# Editing a nanobody against RNA polymerase subunit sigma-70

The target is RNA polymerase subunit sigma-70, possibly a single domain of it: MAKSKEKTADSIKREKKFKQLKADLLNQLERSGNEKSYYVDLINDYMHLYITKTLLQEDINVRGVRVKYDNGGGQCGFKKNDSVEQLLKVNTQMLKILEALEISPDVDDDLEDDEL

The starting nanobody, numbered sequentially along its chain: QVQLVETGGGLVQAGGSLRLSCAASGRTSSIEIMAWFRQAPGTEREFVALIARLGVTLYADSVKGRFVISRDNDKNMAYLQMNSLKSEDTAIYYCGAVDQYNEDFGGLGDDPDYWGQGTQVTVSS

Here is the predicted structure of the unmutated complex.
């Protein structure tokens, strides 16, 4: 039984893209002069969500947005891939973290108070 | 209030390509998701693709590998590159937009907050 190689949390952490994103976030935090440890914790949370987002996207890439079932007797149907809703929720949470870090300034109507 | 205007529809032969554009105007700073839907005669409107501000993309299984959604956040534009078109892709294509605080939007069967007027795509065999 052959399986294609799949991404894991560990393999994602080793990717150049992952490391560059984390470095960019930490650099922007340093530029803002905001050195409180909870902002670093927020960046760490963002990076964990990035891993989750990547794995959810991979599942959807492999299985699609609706998944087929077949009971072996000719009955088949489709159901929603649960990863779709979870991916959108993770994306929303990642955006909220960026807003809290004040890294995405193009969100004018719903910005929290200026922290800089 | 957000207005959405689609362009780029038309007649194309099977196997051809077409690029749709959606321009958003008005209070666009809160738009999180831009999406494309389509409706063929005698069918319900169906999800085609979406793109979130952070780059998350989703595609209906029927178009995956053939269609590519993209966006330009600075211009408030979304694009749908449609390749390897088939006659079953014939439909009115609608742009949609979802406000970032609409946490009830789950994609596939949910309506966006704003709709465009639609643009006709016709694929001849």
């Amino acid at each position: 039984m052959a399986k294609s190689k799949e991404k894991t949390a560990d393999s994602i952490k080793r990717e150049k893209k992952f490391k560059q994103l984390k470095a960019d976030l930490l650099n922007q935090l340093e530029r803002s002069g905001n050195e409180k440890s909870y902002y670093v914790d927020l960046i760490n949370d963002y990076m964990h969500l990035y891993i989750t987002k990547t794995l959810l996207q991979e599942d959807i890439n492999v299985r699609g947005v609706r998944v087929k079932y077949d009971n072996g007797g000719g009955q088949c149907g489709f159901k929603k891939n649960d990863s779709v809703e979870q991916l959108l929720k993770v994306n929303t949470q990642m955006l909220k973290i960026l807003e809290a870090l004040e890294i995405s300034p193009d969100v004018d109507d719903d910005l929290e108070d200026d922290e800089l | 209030q957000v207005q959405l205007v689609e362009t780029g529809g038309g007649l194309v032969q099977a196997g051809g390509s077409l690029r749709l554009s959606c321009a958003a105007s008005g209070r666009t700073s809160s738009i999180e998701i831009m999406a494309w839907f389509r409706q063929a005669p005698g069918t319900e409107r169906e999800f085609v693709a979406l793109i979130a501000r952070l780059g998350v993309t989703l595609y209906a299984d029927s178009v995956k590998g053939r269609f590519v959604i993209s966006r330009d956040n600075d211009k408030n534009m979304a694009y749908l590159q449609m390749n390897s078109l088939k006659s079953e892709d014939t439909a009115i294509y609608y742009c949609g937009a979802v406000d970032q605080y609409n946490e009830d939007f789950g994609g596939l069967g949910d309506d966006p907050d704003y709709w465009g007027q639609g643009t006709q795509v016709t694929v001849s065999s």

All structures and binding changes here are computed predictions, not laboratory measurements.

## L108V

Binder L108, in CDR3, rests against target V65 and K80. The mutant's predicted affinity goes down, and the starting design remains the current lead. No reliable pose emerges, but valine may be too short to reach those partners.

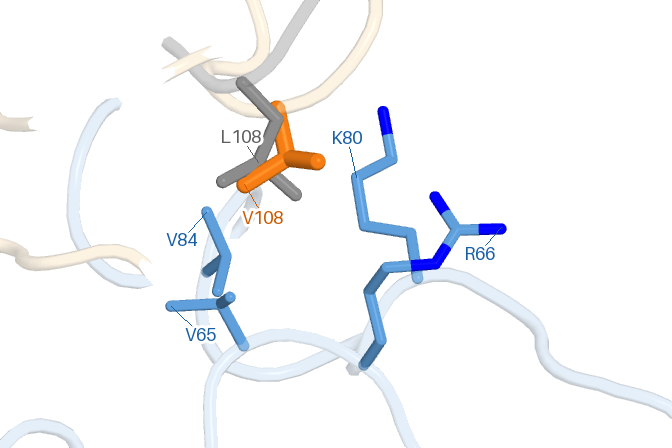
L108V near target V65, R66, K80 and V84, with the old side chain gray, the new one orange and target residues blue. Dashes in these pictures mark polar contacts in a single prediction; only those that persist from model to model count as bonds in the text.

## L58T

In CDR2, L58 lies against target I60 and L88. Modelled affinity is badly compromised by threonine, and the edit is dropped. The complex is too uncertain to read, though a smaller side chain bearing a hydroxyl probably suits this greasy patch poorly.

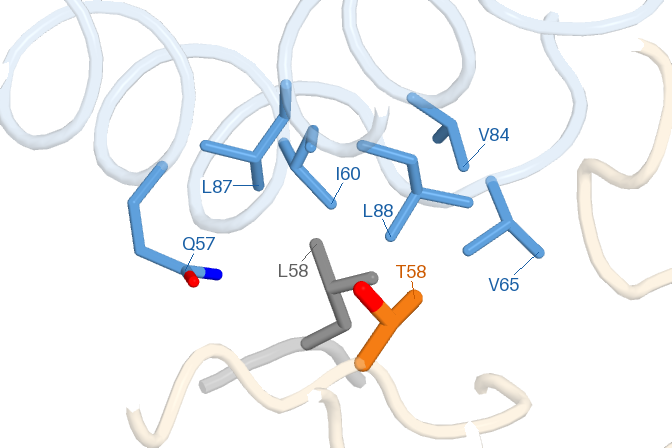
L58T with target I60, V65, V84, L87 and L88.

## G106V

G106, in CDR3, only grazes target V84 and L88. With valine, the interface is predicted to become stronger, and this mutant becomes the current lead.

V106 leans on target K89, probably adding nonpolar contact that glycine cannot offer. Binder L108 also trades target K80 for V84, and framework D61 gains a hydrogen bond to the target's R66 backbone.

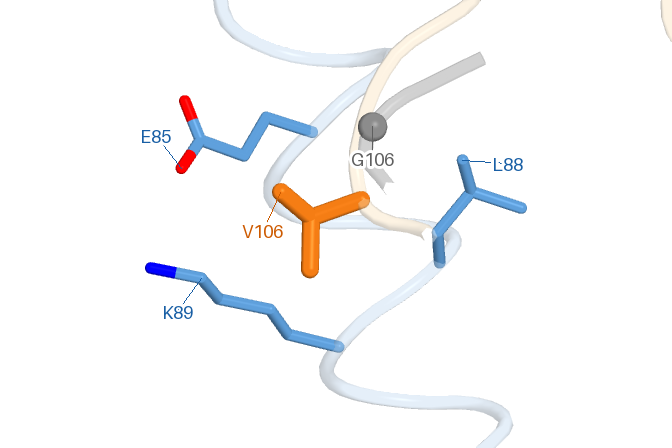
G106V with target E85, L88 and K89.

## L54W

CDR2's L54 nestles against target M94 and L95, while its backbone hydrogen-bonds to target K53. Compared with the current lead, L54W is predicted to reduce affinity sharply and is discarded. There is no trustworthy pose; the indole may simply be too large for the space.

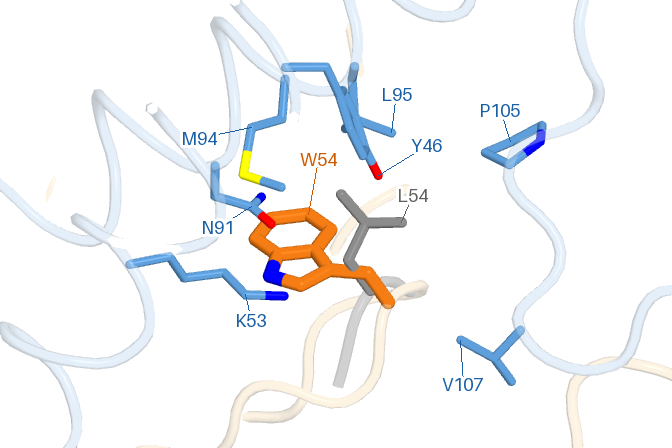
L54W laid onto the earlier pose, with target Y46, K53, M94 and L95.

## I33V

I33, in CDR1, makes only glancing contact with target L88. Predicted affinity falls steeply with valine, so isoleucine stays. The mutant cannot be placed with confidence, and so light a contact does not explain the loss. I33 might support the neighboring binding loops.

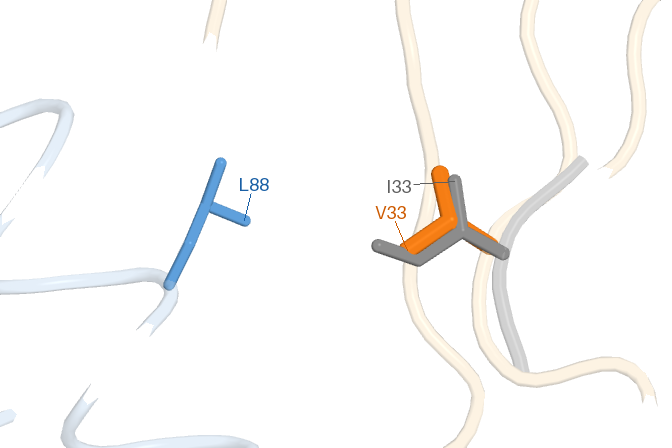
I33V beside target L88.

## L58W

In the current lead, binder L58 touches target I60, L87 and L88. Tryptophan leaves modelled affinity severely compromised and is not kept. No dependable pose results. Taken with threonine, this suggests the patch needs a hydrophobic side chain of about leucine's size.

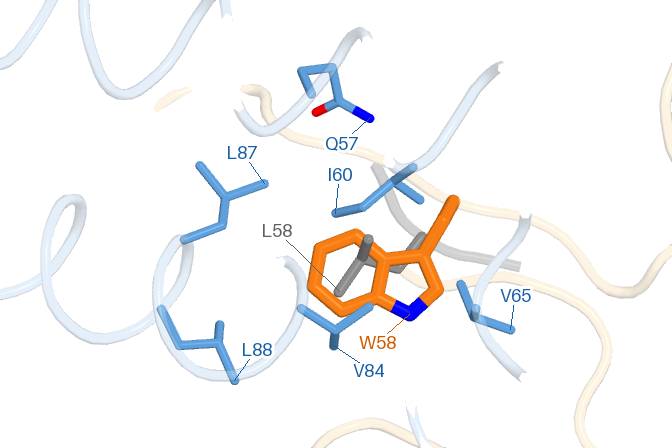
L58W with target I60, V65, V84, L87 and L88.

## L108Y

Binder L108 now sits against target V65 and V84. Under L108Y, the interface is expected to become much weaker, so leucine is retained. The pose is unresolved, but with both valine and tyrosine losing, the site seems to need leucine's reach without a ring's bulk.

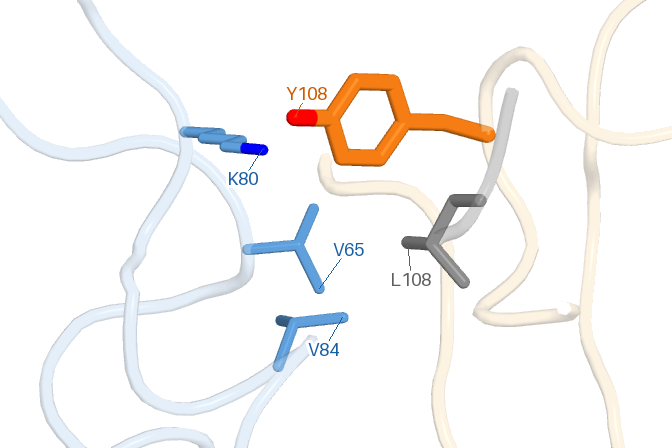
L108Y laid onto the earlier pose, with target V65, K80 and V84.

## Y101S

CDR3's Y101 hydrogen-bonds to target E99. Serine is predicted to reduce affinity relative to the current lead and is set aside. S101 makes no lasting contact with the target, presumably because it is too short to reach E99.

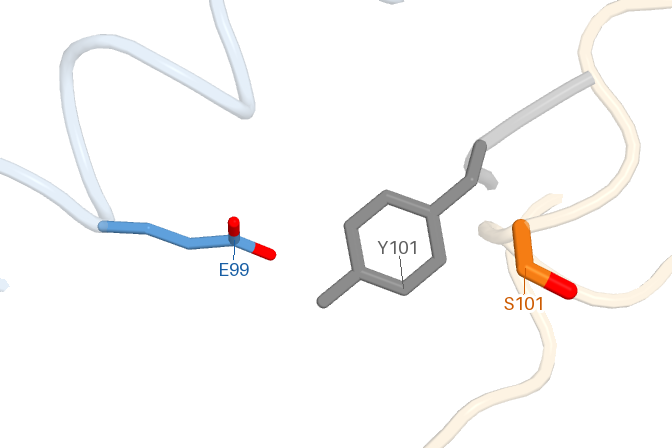
Y101S with target E99.

## L54N

This edit replaces binder L54, with its backbone bond to target K53 and its contacts with M94 and L95. Predicted affinity drops heavily, and leucine stays. The pose is again uncertain. Asparagine is near leucine in size but polar, so hydrophobicity probably matters here as well as fit.

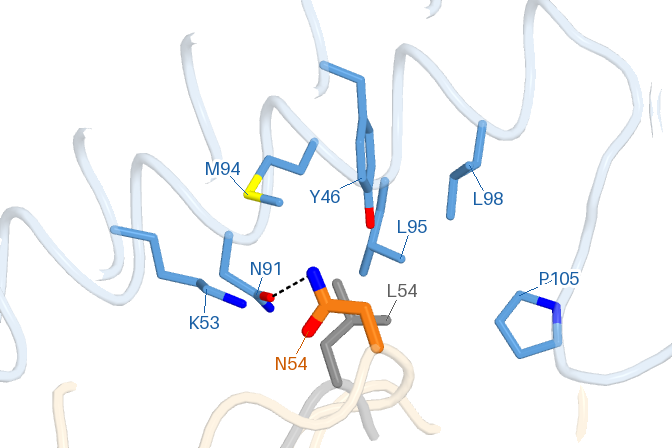
L54N with target K53, M94, L95 and L98.

## Y101L

Here leucine replaces binder Y101, the hydrogen-bond partner of target E99. Modelled affinity is compromised, and the current lead stands. L101 finds no stable partner, and binder E32 loses contact with target L95. Hydrophobicity alone seems insufficient; the position may need a longer, aromatic side chain.

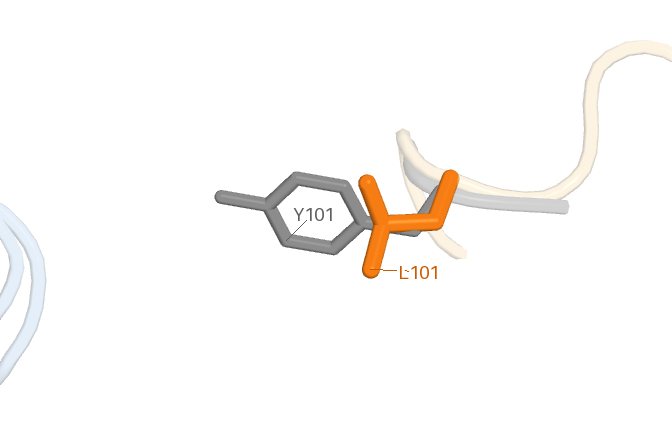
Y101L, with the old binder laid onto the new pose and no target residue near enough to draw.

## G107E

G107, in CDR3, just brushes target L88. With glutamate, the interface is predicted to strengthen, and the current lead now carries G106V/G107E.

E107 forms a salt bridge with target K80, the lysine that binder L108 left earlier. That charge pairing likely outweighs the loss of contact between binder L58 and target L88.

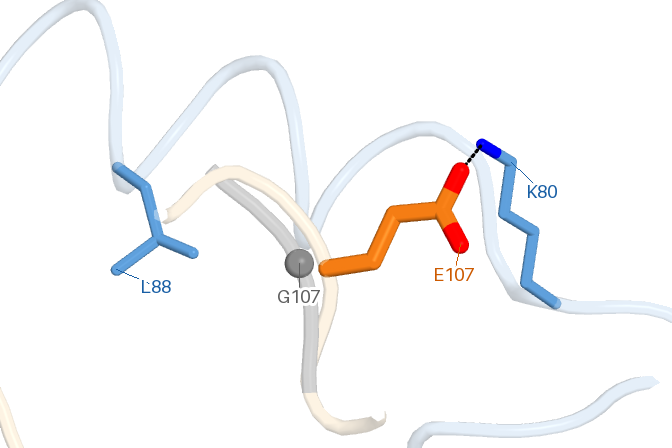
G107E with target K80 and L88.

## L58I

Binder L58 is now left touching target I60. Against the current lead, L58I is predicted to enhance affinity, and it is carried forward.

I58 contacts target L87 and L88 instead. Unlike threonine or tryptophan, isoleucine preserves both leucine's size and its hydrophobicity, and its different branching seems to fit this helix face better.

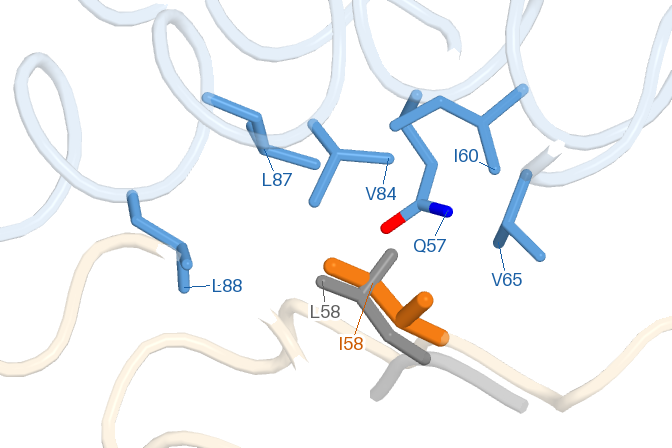
L58I with target I60, V65, V84, L87 and L88.

## V56G

CDR2's V56 is tucked against target K53, L87 and N91. Predicted affinity plunges with glycine, and the edit is rejected. No credible pose is found. Removing the side chain probably leaves a gap and may loosen the loop.

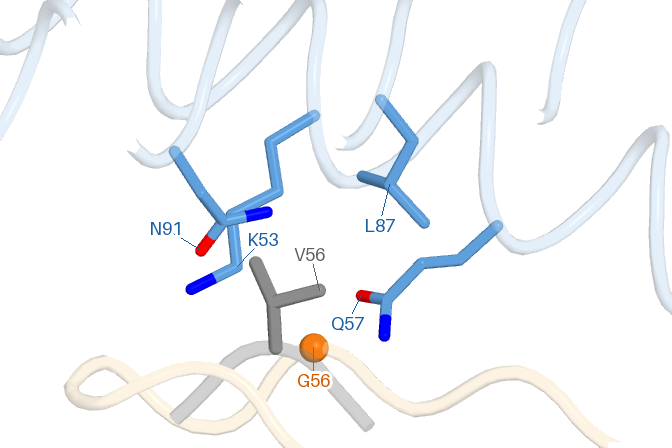
V56G with target K53, Q57, L87 and N91.

## E32Y

In CDR1, E32 hydrogen-bonds to target N91 and lies against L95. Modelled affinity is essentially unaltered by tyrosine, so the current lead stands.

Y32 keeps the L95 contact and hydrogen-bonds to target T92 instead. Binder R53, F105 and V106 pick up target L95, L88 and E85, respectively, while binder E103 loses T92. These exchanges apparently cancel out.

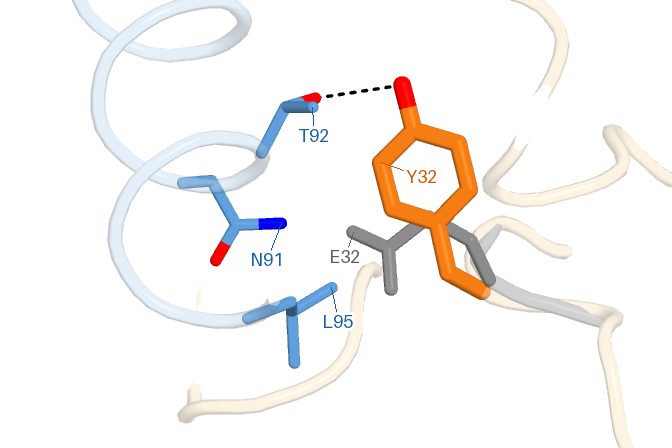
E32Y with target N91, T92 and L95.

## Y101W

In the current lead, binder Y101 only skims target E99. Under Y101W, the predicted interface is neither stronger nor weaker, and tyrosine stays.

W101 settles against E99, and binder I58 gains contact with target I60. Since serine and leucine both lost ground, a large aromatic that can reach E99 seems to matter more than the hydroxyl.

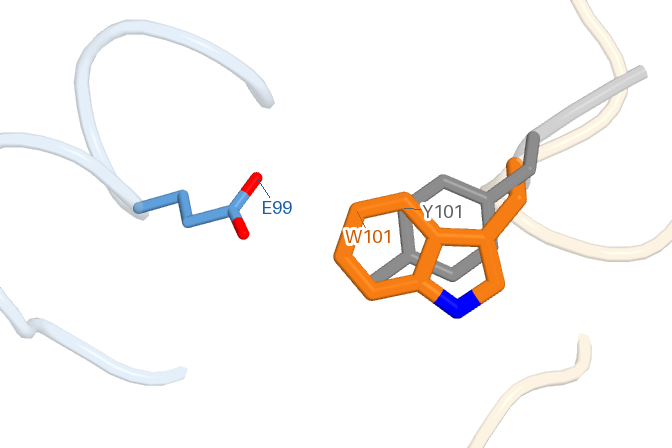
Y101W with target E99.

## E32D

Binder E32 still bonds to target N91 and touches L95. Compared with the current lead, E32D is predicted to enhance affinity, and it is adopted.

D32 has the same partners, so its own contacts do not explain the gain. Elsewhere, binder I58, Y101 and F105 close onto target I60, E99 and L88, respectively. The shorter side chain may let the surfaces seat more snugly.

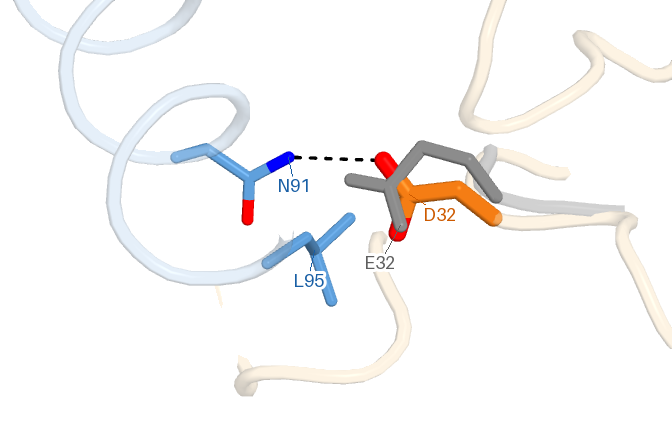
E32D with target N91 and L95.

## V56D

Binder V56 remains against target K53, L87 and N91. Predicted affinity is far lower with aspartate, and valine is kept.

The pose shifts, putting D56 against target K68. Binder R53 loses its salt bridge to target D106, binder L54 its backbone bond to K53, and binder E103 its contact with T92. Burying a charge beside target L87 is probably costly; together with glycine, this points to a need for a nonpolar side chain.

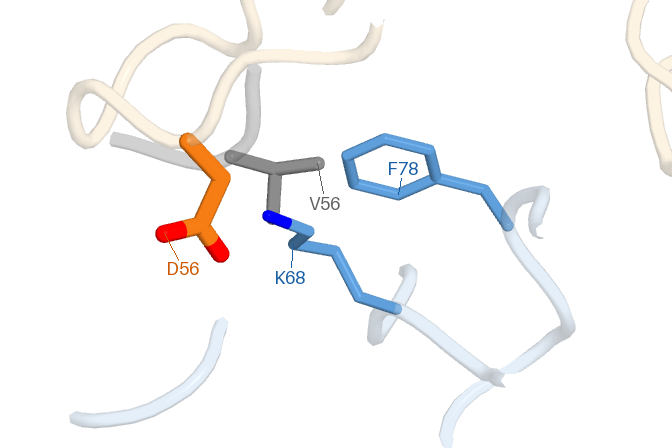
V56D, with the old binder laid onto the new pose, near target K68 and F78.

## The final design

The best design carries E32D/L58I/G106V/G107E: QVQLVETGGGLVQAGGSLRLSCAASGRTSSIDIMAWFRQAPGTEREFVALIARLGVTIYADSVKGRFVISRDNDKNMAYLQMNSLKSEDTAIYYCGAVDQYNEDFVELGDDPDYWGQGTQVTVSS

Its predicted binding is far better than the starting design's, and its interface is modelled with confidence.

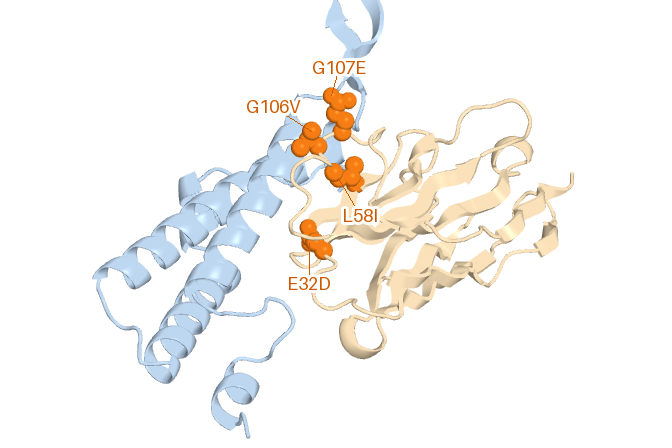
The final complex, with the target pale blue, the binder pale orange and side chains that differ from the start as orange spheres.

## What this target wants

The predictions favor closely fitted aliphatic side chains on the target's largely helical hydrophobic surface. Binder L54 covers M94 and L95, V56 sits by K53, L87 and N91, I58 meets I60 and L87, and L108 covers V65 and V84. Binder F105 adds contact with target L88, and I33 is best preserved despite its slight contact.

Around this core, they favor a short acid at binder position 32 for target N91 and a large aromatic at 101 for target E99. In place of CDR3's glycines, they prefer valine at 106 against target K89 and glutamate at 107 for target K80, even with the like-charged target E85 nearby. The final model also pairs binder R53 with target D106 and binder E103 with target K96, while framework D61 and K64 bond to the target backbone, though no edit tests these residues.

The changes to avoid, by these predictions, are large rings at binder positions 54, 58 and 108, polar or charged groups at 54, 56 and 58, and smaller side chains at 33, 56, 101 and 108.